A site built from exposed β-strands poses a double problem: the backbone offers polar groups that need hydrogen-bond partners, while the side chains between them are largely nonpolar. On coenzyme PQQ synthesis protein D (PqqD) from Micrococcus, the strands are rich in valine and alanine, and the neighboring loops add aspartate and arginine. Our binder is a nanobody, numbered sequentially along its chain, as is the target. All structures and binding effects here are predicted, not measured.

Target sequence: MTALRRTHPVAQVLVDDPVCTVVAHVPAGRAVVLQGASEVIWHRLPAAEEPALGASQLAAELAQETGVDVVVLEQQVLDMAADLAEQGLVELL

Starting nanobody: QVQLVETGGGLVQAGGSLRLSCAASGSTSSIFLMGWFRQAPGKEREFVATILWSSGRPYYADSVKGRFTISRDNGKNMVYLQMHSLKPEDTAIYYCAAFVAVPGRVGLLEIYWGQGTQVTVSS

Predicted complex (target, then binder):
Amino acid sequence: MTALRRTHPVAQVLVDDPVCTVVAHVPAGRAVVLQGASEVIWHRLPAAEEPALGASQLAAELAQETGVDVVVLEQQVLDMAADLAEQGLVELL
Amino acid sequence: QVQLVETGGGLVQAGGSLRLSCAASGSTSSIFLMGWFRQAPGKEREFVATILWSSGRPYYADSVKGRFTISRDNGKNMVYLQMHSLKPEDTAIYYCAAFVAVPGRVGLLEIYWGQGTQVTVSS
Repeated sequence: MTALRRTHPVAQVLVDDPVCTVVAHVPAGRAVVLQGASEVIWHRLPAAEEPALGASQLAAELAQETGVDVVVLEQQVLDMAADLAEQGLVELL
Repeated sequence: QVQLVETGGGLVQAGGSLRLSCAASGSTSSIFLMGWFRQAPGKEREFVATILWSSGRPYYADSVKGRFTISRDNGKNMVYLQMHSLKPEDTAIYYCAAFVAVPGRVGLLEIYWGQGTQVTVSS
């Protein structure tokens, strides 16, 4: 069972034109621009000091809210988490 | 490549004011946002304020909202941080940062940092 949370320290900036969230592991030399589904998933993740959230649990919550198939959502959550973990922004537990 | 130079740090009494400046030079046409981060001794570097380069829209950390104002000079690649009602907890090295679009890499920004300027707030 994969659990997720944001790493620390992570800074973010919310942008509304175009809509995105800019996230960086500070003082690292790169930042990632999150849009669409990645942005939604990011904002659901716990902070580093909070208990990690199960990927299956997050997918179930999103399925209930959106009506999208939970299997599709869990794969999207896991794919996004892997990408962000590669960038040092998310812990996979 | 972007080079950033901060000025305006110093020693100030609690309740006082200070204005930081950051000049950006080099390849500045692709700046996405600029801003200020700070690092107190023994602590990790934390976000203070940023400004979106296209619109001038500011964003602030909760700890500084209402006390700090970020602004820019459109023609000079300058960013300013006006600090009011300073507290001892604001004591830190303040770093200017520029987040610059990486050509051909959608969704990635390169972060350039200044050398930092010391702000010390005495009680």

In the starting model, the binder's CDR3 loop forms backbone hydrogen bonds with target Gly29, Ala31 and Val33. CDR2 covers target Val13 to Asp16, and framework residues reach target Val26 and Pro27. Each variant is built on the running best, initially this design, and compared with it.

## Variant 1: position 109

Leu109Asn leaves predicted affinity severely compromised. In CDR3, Leu109 packs against target Ala31 and Val33 while its backbone hydrogen-bonds to Ala31. With asparagine, no reliable pose emerges. A polar amide is probably a poor cover for these small hydrocarbon side chains.

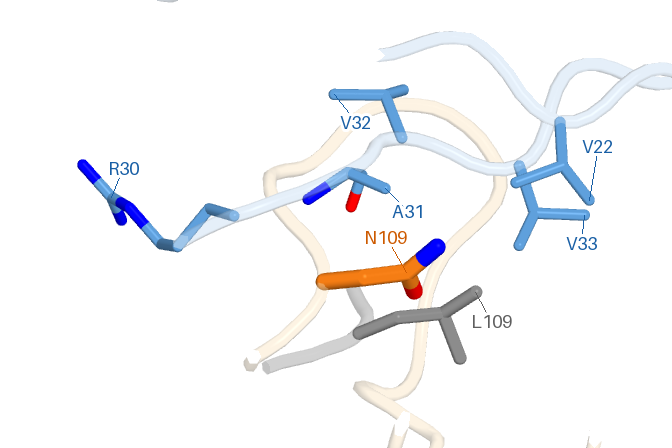
Leu109Asn laid onto the earlier pose near target Ala31 and Val33, with the old side chain gray, the new one orange and target residues blue. Here and below, any dashes link polar atoms that lie close in one sampled model; a bond that most other predictions lack is treated as absent in the text.

## Variant 2: positions 57, 59 and 109

Calculations indicate that Arg57Asn/Tyr59Asn/Leu109Arg disfavors complex formation. The mutations remove the charge that pairs with target Asp16, the ring lying on target Val13 and Leu14, and the leucine over target Ala31 and Val33. The resulting pose is uncertain, and we cannot apportion the blame.

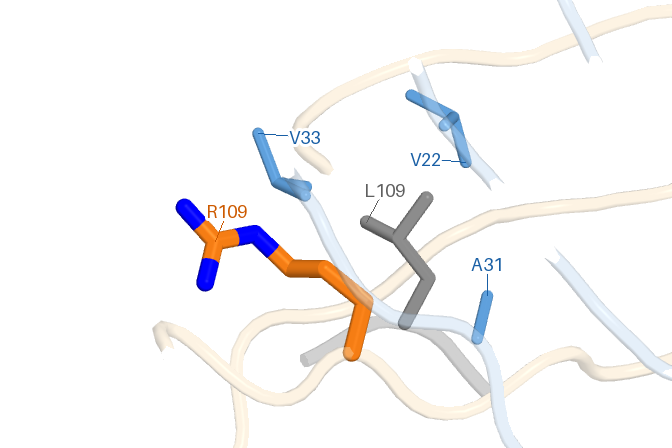
Leu109Arg beside target Val22, Ala31 and Val33.

## Variant 3: position 109

Here Leu109Phe lowers predicted binding. Phenylalanine is nonpolar like leucine, yet the model cannot place this variant with confidence. We infer that shape matters too: a flat, rigid ring may fit poorly against target Ala31 and Val33.

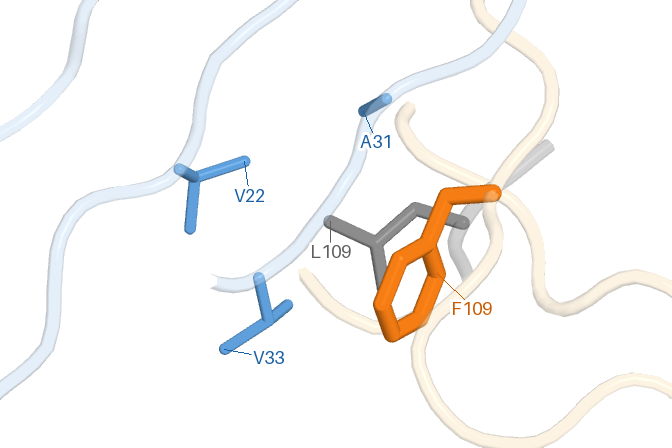
Leu109Phe beside target Val22, Ala31 and Val33.

## Variant 4: position 109

When Leu109Thr modifies the binder, computed affinity falls steeply, again without a dependable pose. Threonine suits β-strands, but it is shorter than leucine and carries a hydroxyl, so it probably cannot reproduce the packing on target Ala31 and Val33.

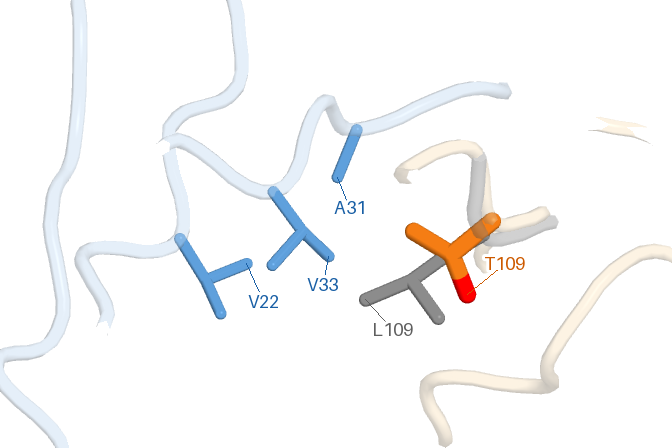
Leu109Thr laid onto the earlier pose, with target Val22, Ala31 and Val33.

## Variant 5: position 59

The Tyr59Arg variant is predicted to bind about as well as the running best. This CDR2 position gives up packing on target Val13 and Leu14 and instead meets target Asp16, forming a salt bridge. The two kinds of contact appear to be worth roughly the same. Tyrosine stays.

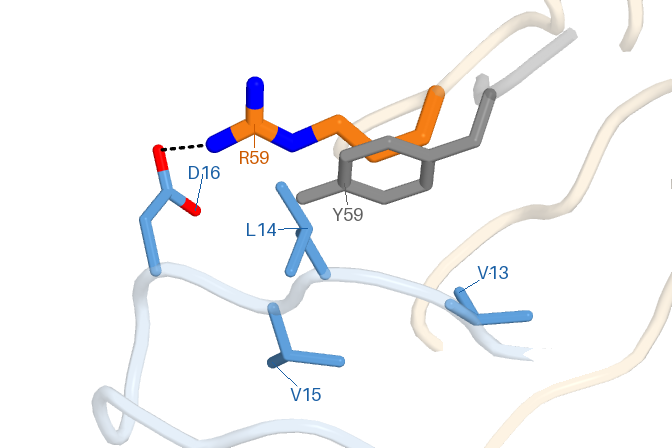
Tyr59Arg with target Val13, Leu14, Val15 and Asp16.

## Variant 6: position 34

Met34Ile yields a tighter binder in the model and becomes the running best. Neither side chain at this CDR1 position makes steady contact with the target, but the neighboring binder Leu33 now packs on target Val22. The effect is presumably indirect, perhaps through the way a β-branched residue supports the loop.

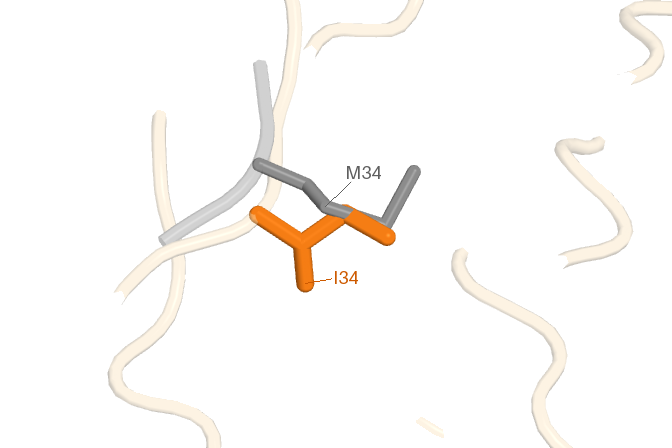
Met34Ile, with no target residue close enough to be drawn.

## Variant 7: positions 106, 107 and 108

Val106Gly/Gly107Arg/Leu108Thr leaves predicted affinity essentially unaltered and is not kept. In CDR3, position 106 remains out of steady contact, Arg107 keeps the backbone hydrogen bond to target Val33 and adds packing there, and Thr108 rests on target Arg30 as leucine does. Binder Glu110 loses its salt bridge to Arg30, so gains and losses may cancel.

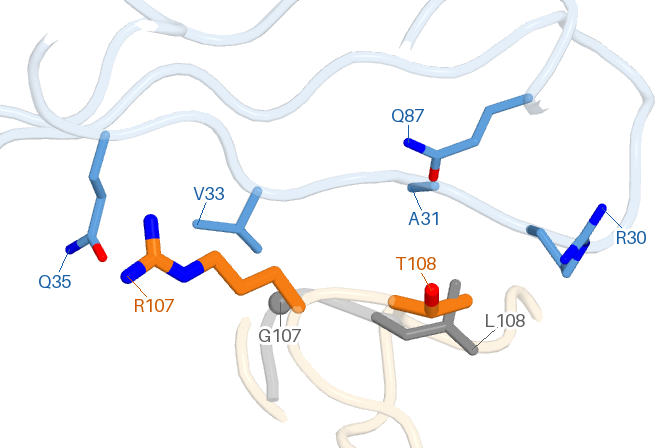
Gly107Arg/Leu108Thr with target Arg30, Val33 and Gln35.

## Variant 8: positions 55, 57 and 106

Calculations indicate that Ser55Asn/Arg57Lys/Val106Pro favors complex formation, and all three mutations are carried forward. Asn55 brushes target Asp17, where serine has no steady contact, and Lys57 preserves the salt bridge to target Asp16. Pro106, like valine, makes no lasting contact but might stiffen CDR3. These modest changes do not reveal which mutation is responsible.

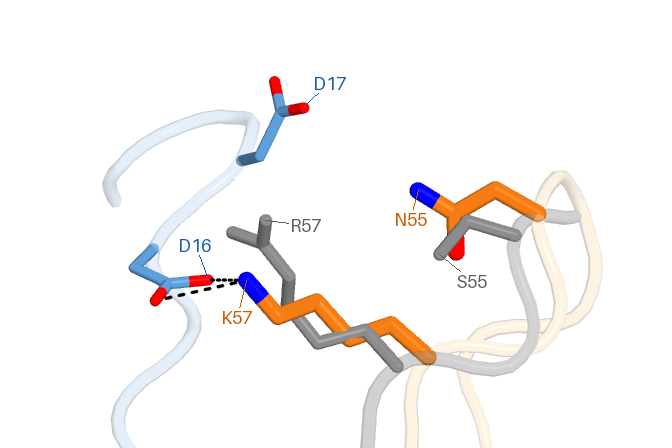
Ser55Asn/Arg57Lys beside target Asp16 and Asp17.

## Variant 9: positions 52, 107 and 108

Here Leu52Lys/Gly107Ile/Leu108Val lowers computed binding. Leu52 by now only grazes target Asp17, whereas lysine hydrogen-bonds to its backbone. Ile107 retains the backbone bond to target Val33, Val108 still packs on target Arg30, and binder Leu109 gains target Val22. The contacts do not explain the loss, although bringing a charge near the nonpolar target Val15 could be costly.

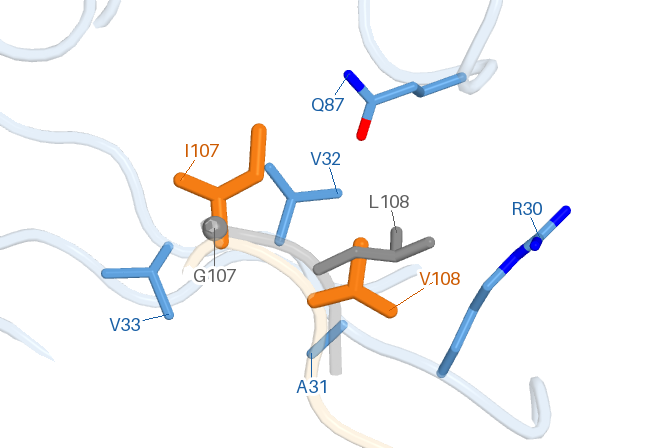
Gly107Ile/Leu108Val with target Arg30, Val32, Val33 and Gln87.

## Variant 10: position 108

With Leu108Ile, predicted affinity holds steady, and leucine is retained. Both isomers pack on target Arg30, whose long, flexible side chain may adapt to either shape.

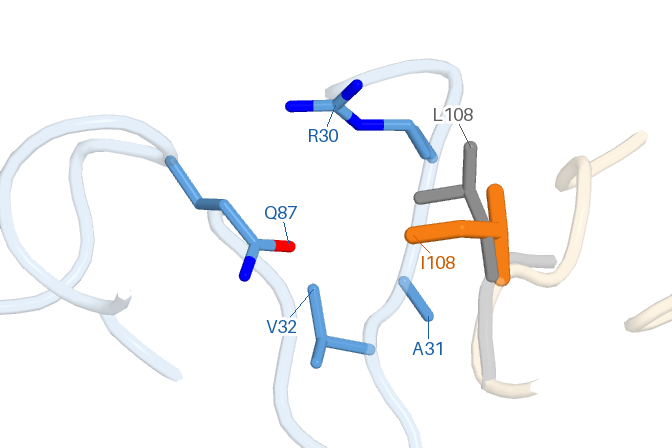
Leu108Ile with target Arg30, Val32 and Gln87.

## Variant 11: position 52

The Leu52Ile variant is a better predicted binder than the running best and replaces it. Where leucine only skims target Asp17, isoleucine packs on target Val15. Other CDR2 residues gain contacts too: Asn55 hydrogen-bonds to the backbone of target Asp17, Lys57 packs on that residue, and Tyr59 bonds to the backbone of target Asp16. Moving one methyl branch seems to seat the whole loop better.

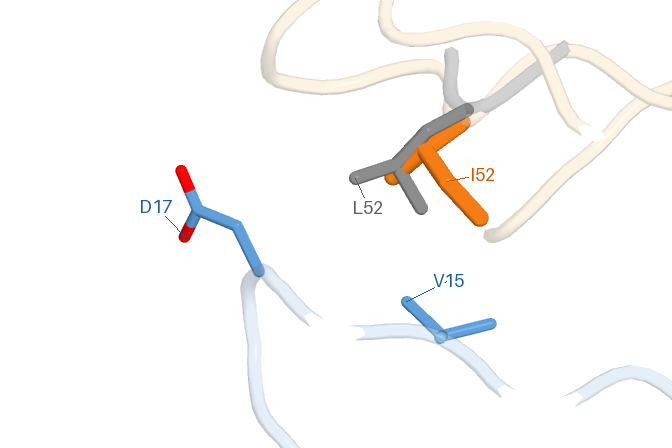
Leu52Ile between target Val15 and Asp17.

## Variant 12: position 107

Gly107Asp yields a binder computed to be about equivalent to the running best, so glycine stays. The hydrogen bond to target Val33 survives, as it uses only backbone atoms. Elsewhere, binder Phe32 gains target Pro18 and binder Trp113 bonds to the backbone of target Ala28. Binder Leu108 stops packing on target Arg30, while binder Arg105 no longer sits near that like charge. These shifts apparently balance.

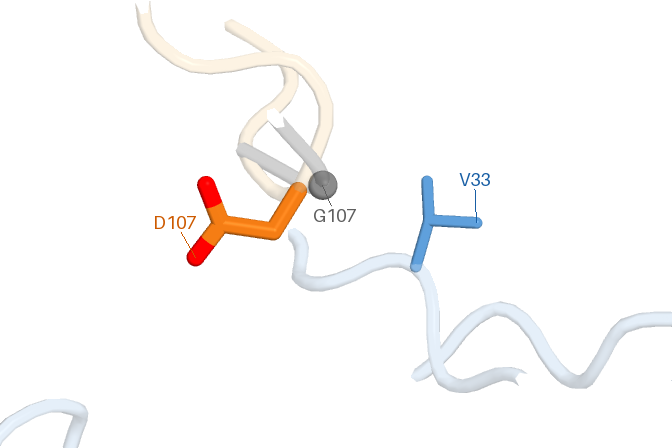
Gly107Asp beside target Val33.

## Variant 13: positions 32, 110 and 111

Phe32Val/Glu110Ser/Ile111Leu leaves predicted affinity badly compromised, with no trustworthy pose. In the running best, Phe32 of CDR1 packs on target Val33, and Glu110 lightly touches target Gly29 and Arg30. Ile111 lies along target Gly29, Arg30 and Ala31, with a backbone bond to Gly29. This variant alone cannot separate the effects of a smaller side chain, a lost charge and a shifted branch.

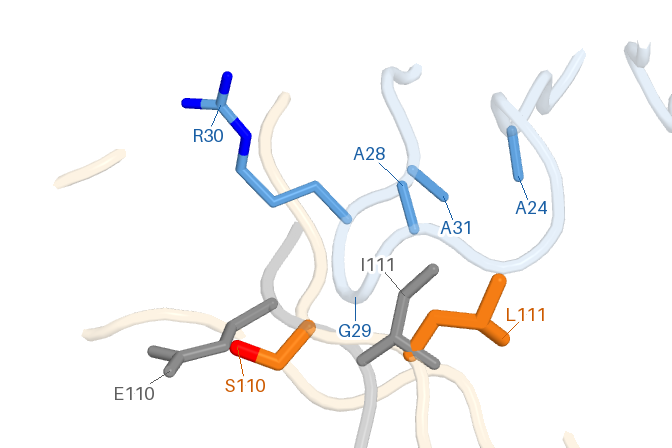
Glu110Ser/Ile111Leu with target Gly29, Arg30 and Ala31.

## Variant 14: position 32

Calculations indicate that Phe32Trp disfavors complex formation. The larger ring keeps target Val33 and adds Cys20 and Val22, and binder Trp113 gains a bond to the backbone of target Ala28. However, binder Thr50, Ile52 and Asn55 lose their contacts with target Val13, Val15 and Asp17, respectively. The extra bulk may lever CDR2 away, outweighing the local gain.

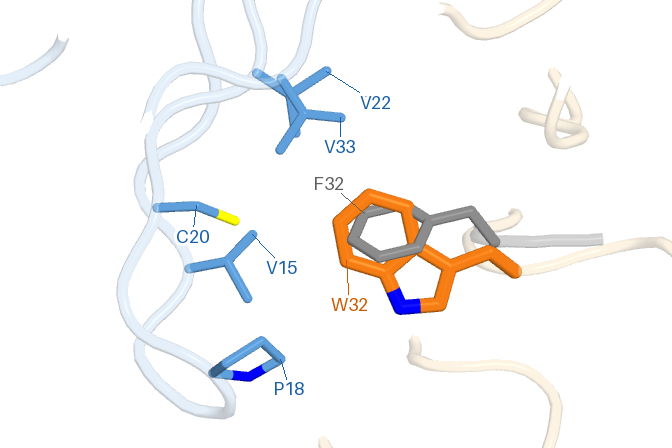
Phe32Trp with target Cys20, Val22 and Val33.

## Variant 15: position 52

Here Ile52Phe lowers predicted binding. Both residues pack on target Val15, so the contacts alone do not account for the difference. Since isoleucine also outperforms leucine, its compact β-branched shape probably matters more than nonpolar character alone.

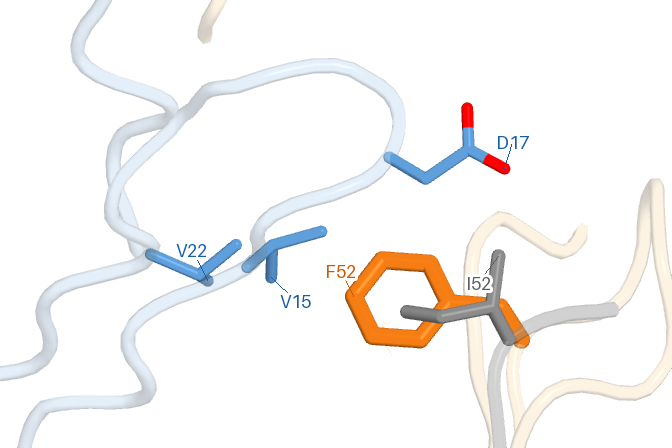
Ile52Phe with target Val15, Asp17 and Val22.

## Variant 16: position 111

When Ile111Leu is made alone, computed affinity falls sharply. Leucine keeps the backbone bond to target Gly29 and the packing on Gly29 and Arg30, but loses Ala31. Further away, binder Arg45, Thr50 and Ile52 let go of target Pro27, Val13 and Val15, respectively. Isoleucine's shape thus seems to help position the whole binder, and this mutation could suffice to explain variant 13.

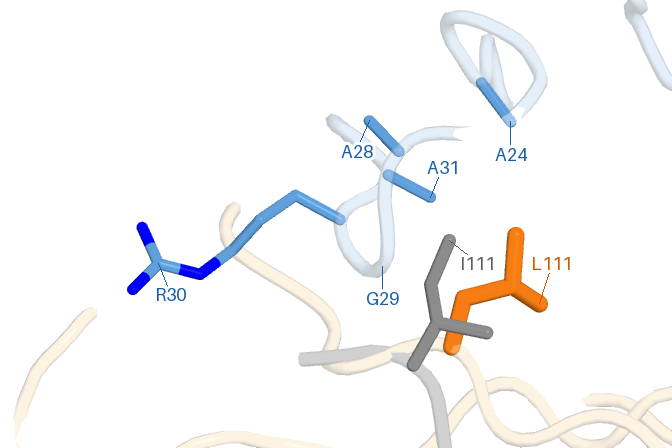
Ile111Leu with target Ala24, Gly29, Arg30 and Ala31.

## Variant 17: position 57

The Lys57Tyr variant is a worse predicted binder than the running best. Tyrosine still packs on target Asp17 but cannot form the salt bridge to target Asp16, and binder Tyr59 also loses a hydrogen bond to Asp16. This acidic loop appears to prefer a cation, whether lysine or arginine.

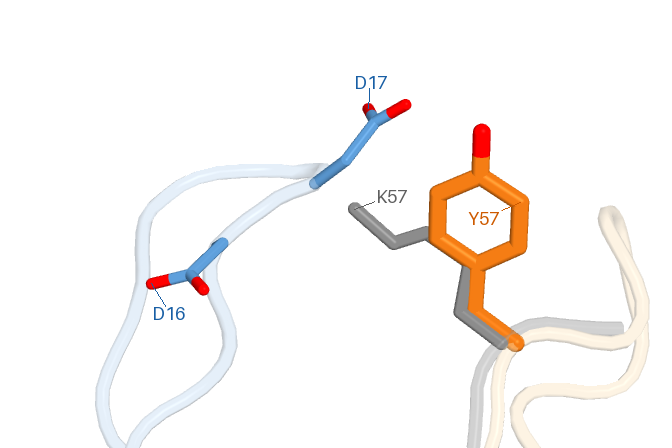
Lys57Tyr beside target Asp16 and Asp17.

## Variant 18: positions 33, 101 and 107

Leu33Gly/Ala101Pro/Gly107Leu yields a tighter modelled binder and becomes the running best. Leu107 adds packing on target Val33 to the existing backbone bond. Gly33 gives up leucine's contact with target Val22, and Pro101, like alanine, makes no steady contact. Binder Phe32 picks up target Val22 and binder Glu110 packs on target Arg30, while binder Arg45, Thr50 and Phe99 lose target Val26, Val13 and Val22, respectively. Better coverage of Val33 or a stiffer CDR3 could contribute, but no mutation is isolated.

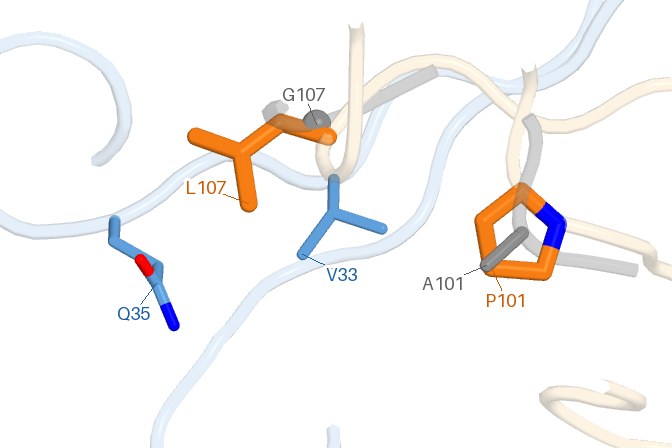
Ala101Pro/Gly107Leu with target Val33 and Gln35.

## Variant 19: position 109

Leu109Glu leaves predicted affinity greatly compromised, and no convincing pose is found. Taking leucine's place against target Ala31 and Val33 would probably strip water from the carboxylate without supplying a countercharge.

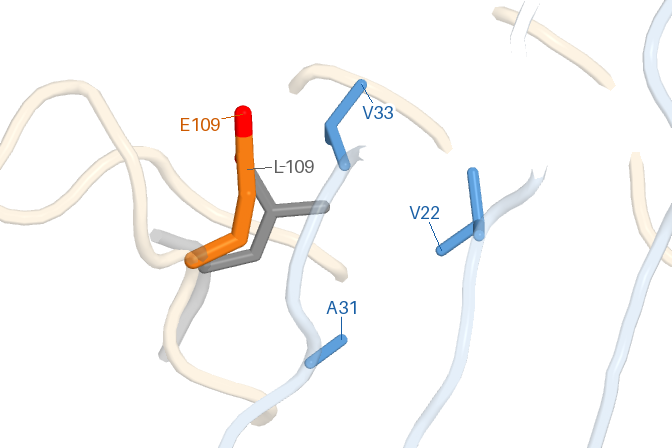
Leu109Glu laid onto the earlier pose, with target Val22, Ala31 and Val33.

## What the predictions favor

The overall best is variant 18, which carries Leu33Gly/Met34Ile/Leu52Ile/Ser55Asn/Arg57Lys/Ala101Pro/Val106Pro/Gly107Leu. It is predicted to bind far better than the starting nanobody, with a confidently modelled interface.

Final nanobody: QVQLVETGGGLVQAGGSLRLSCAASGSTSSIFGIGWFRQAPGKEREFVATIIWSNGKPYYADSVKGRFTISRDNGKNMVYLQMHSLKPEDTAIYYCAAFVPVPGRPLLLEIYWGQGTQVTVSS

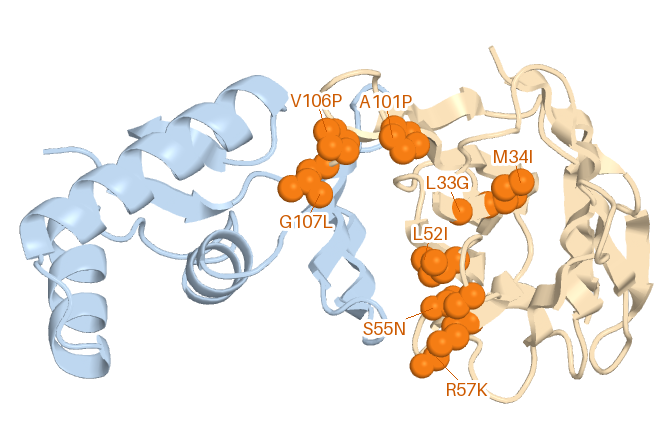
The whole final complex, with the target pale blue, the binder pale orange and side chains that differ from the start as orange spheres.

The predictions favor a CDR3 that pairs its backbone with target Ala31 and Val33 and covers that strand with closely fitted aliphatic side chains. Binder Leu109 and Ile111 are the most demanding positions, since neither accepts any replacement tried. Positions 107 and 108 are more tolerant, with leucine at both in the best design. Binder Phe32 covers target Val22 and Val33, while framework Phe37, Phe47 and Trp113, never varied, lie on target Val13, Val26 and Pro27.

In CDR2, the predictions favor isoleucine at 52 against target Val15 and a positive charge at 57 for target Asp16. Position 59 accepts tyrosine or arginine, and Asn55 supplies a hydrogen bond to the backbone of target Asp17.

The changes to avoid are polar, charged or aromatic residues at binder position 109, leucine at 111, tryptophan at 32, phenylalanine at 52 and loss of the charge at 57. On this target, nonpolar side chains appear to need the right shape, and even leucine and isoleucine cannot be assumed interchangeable.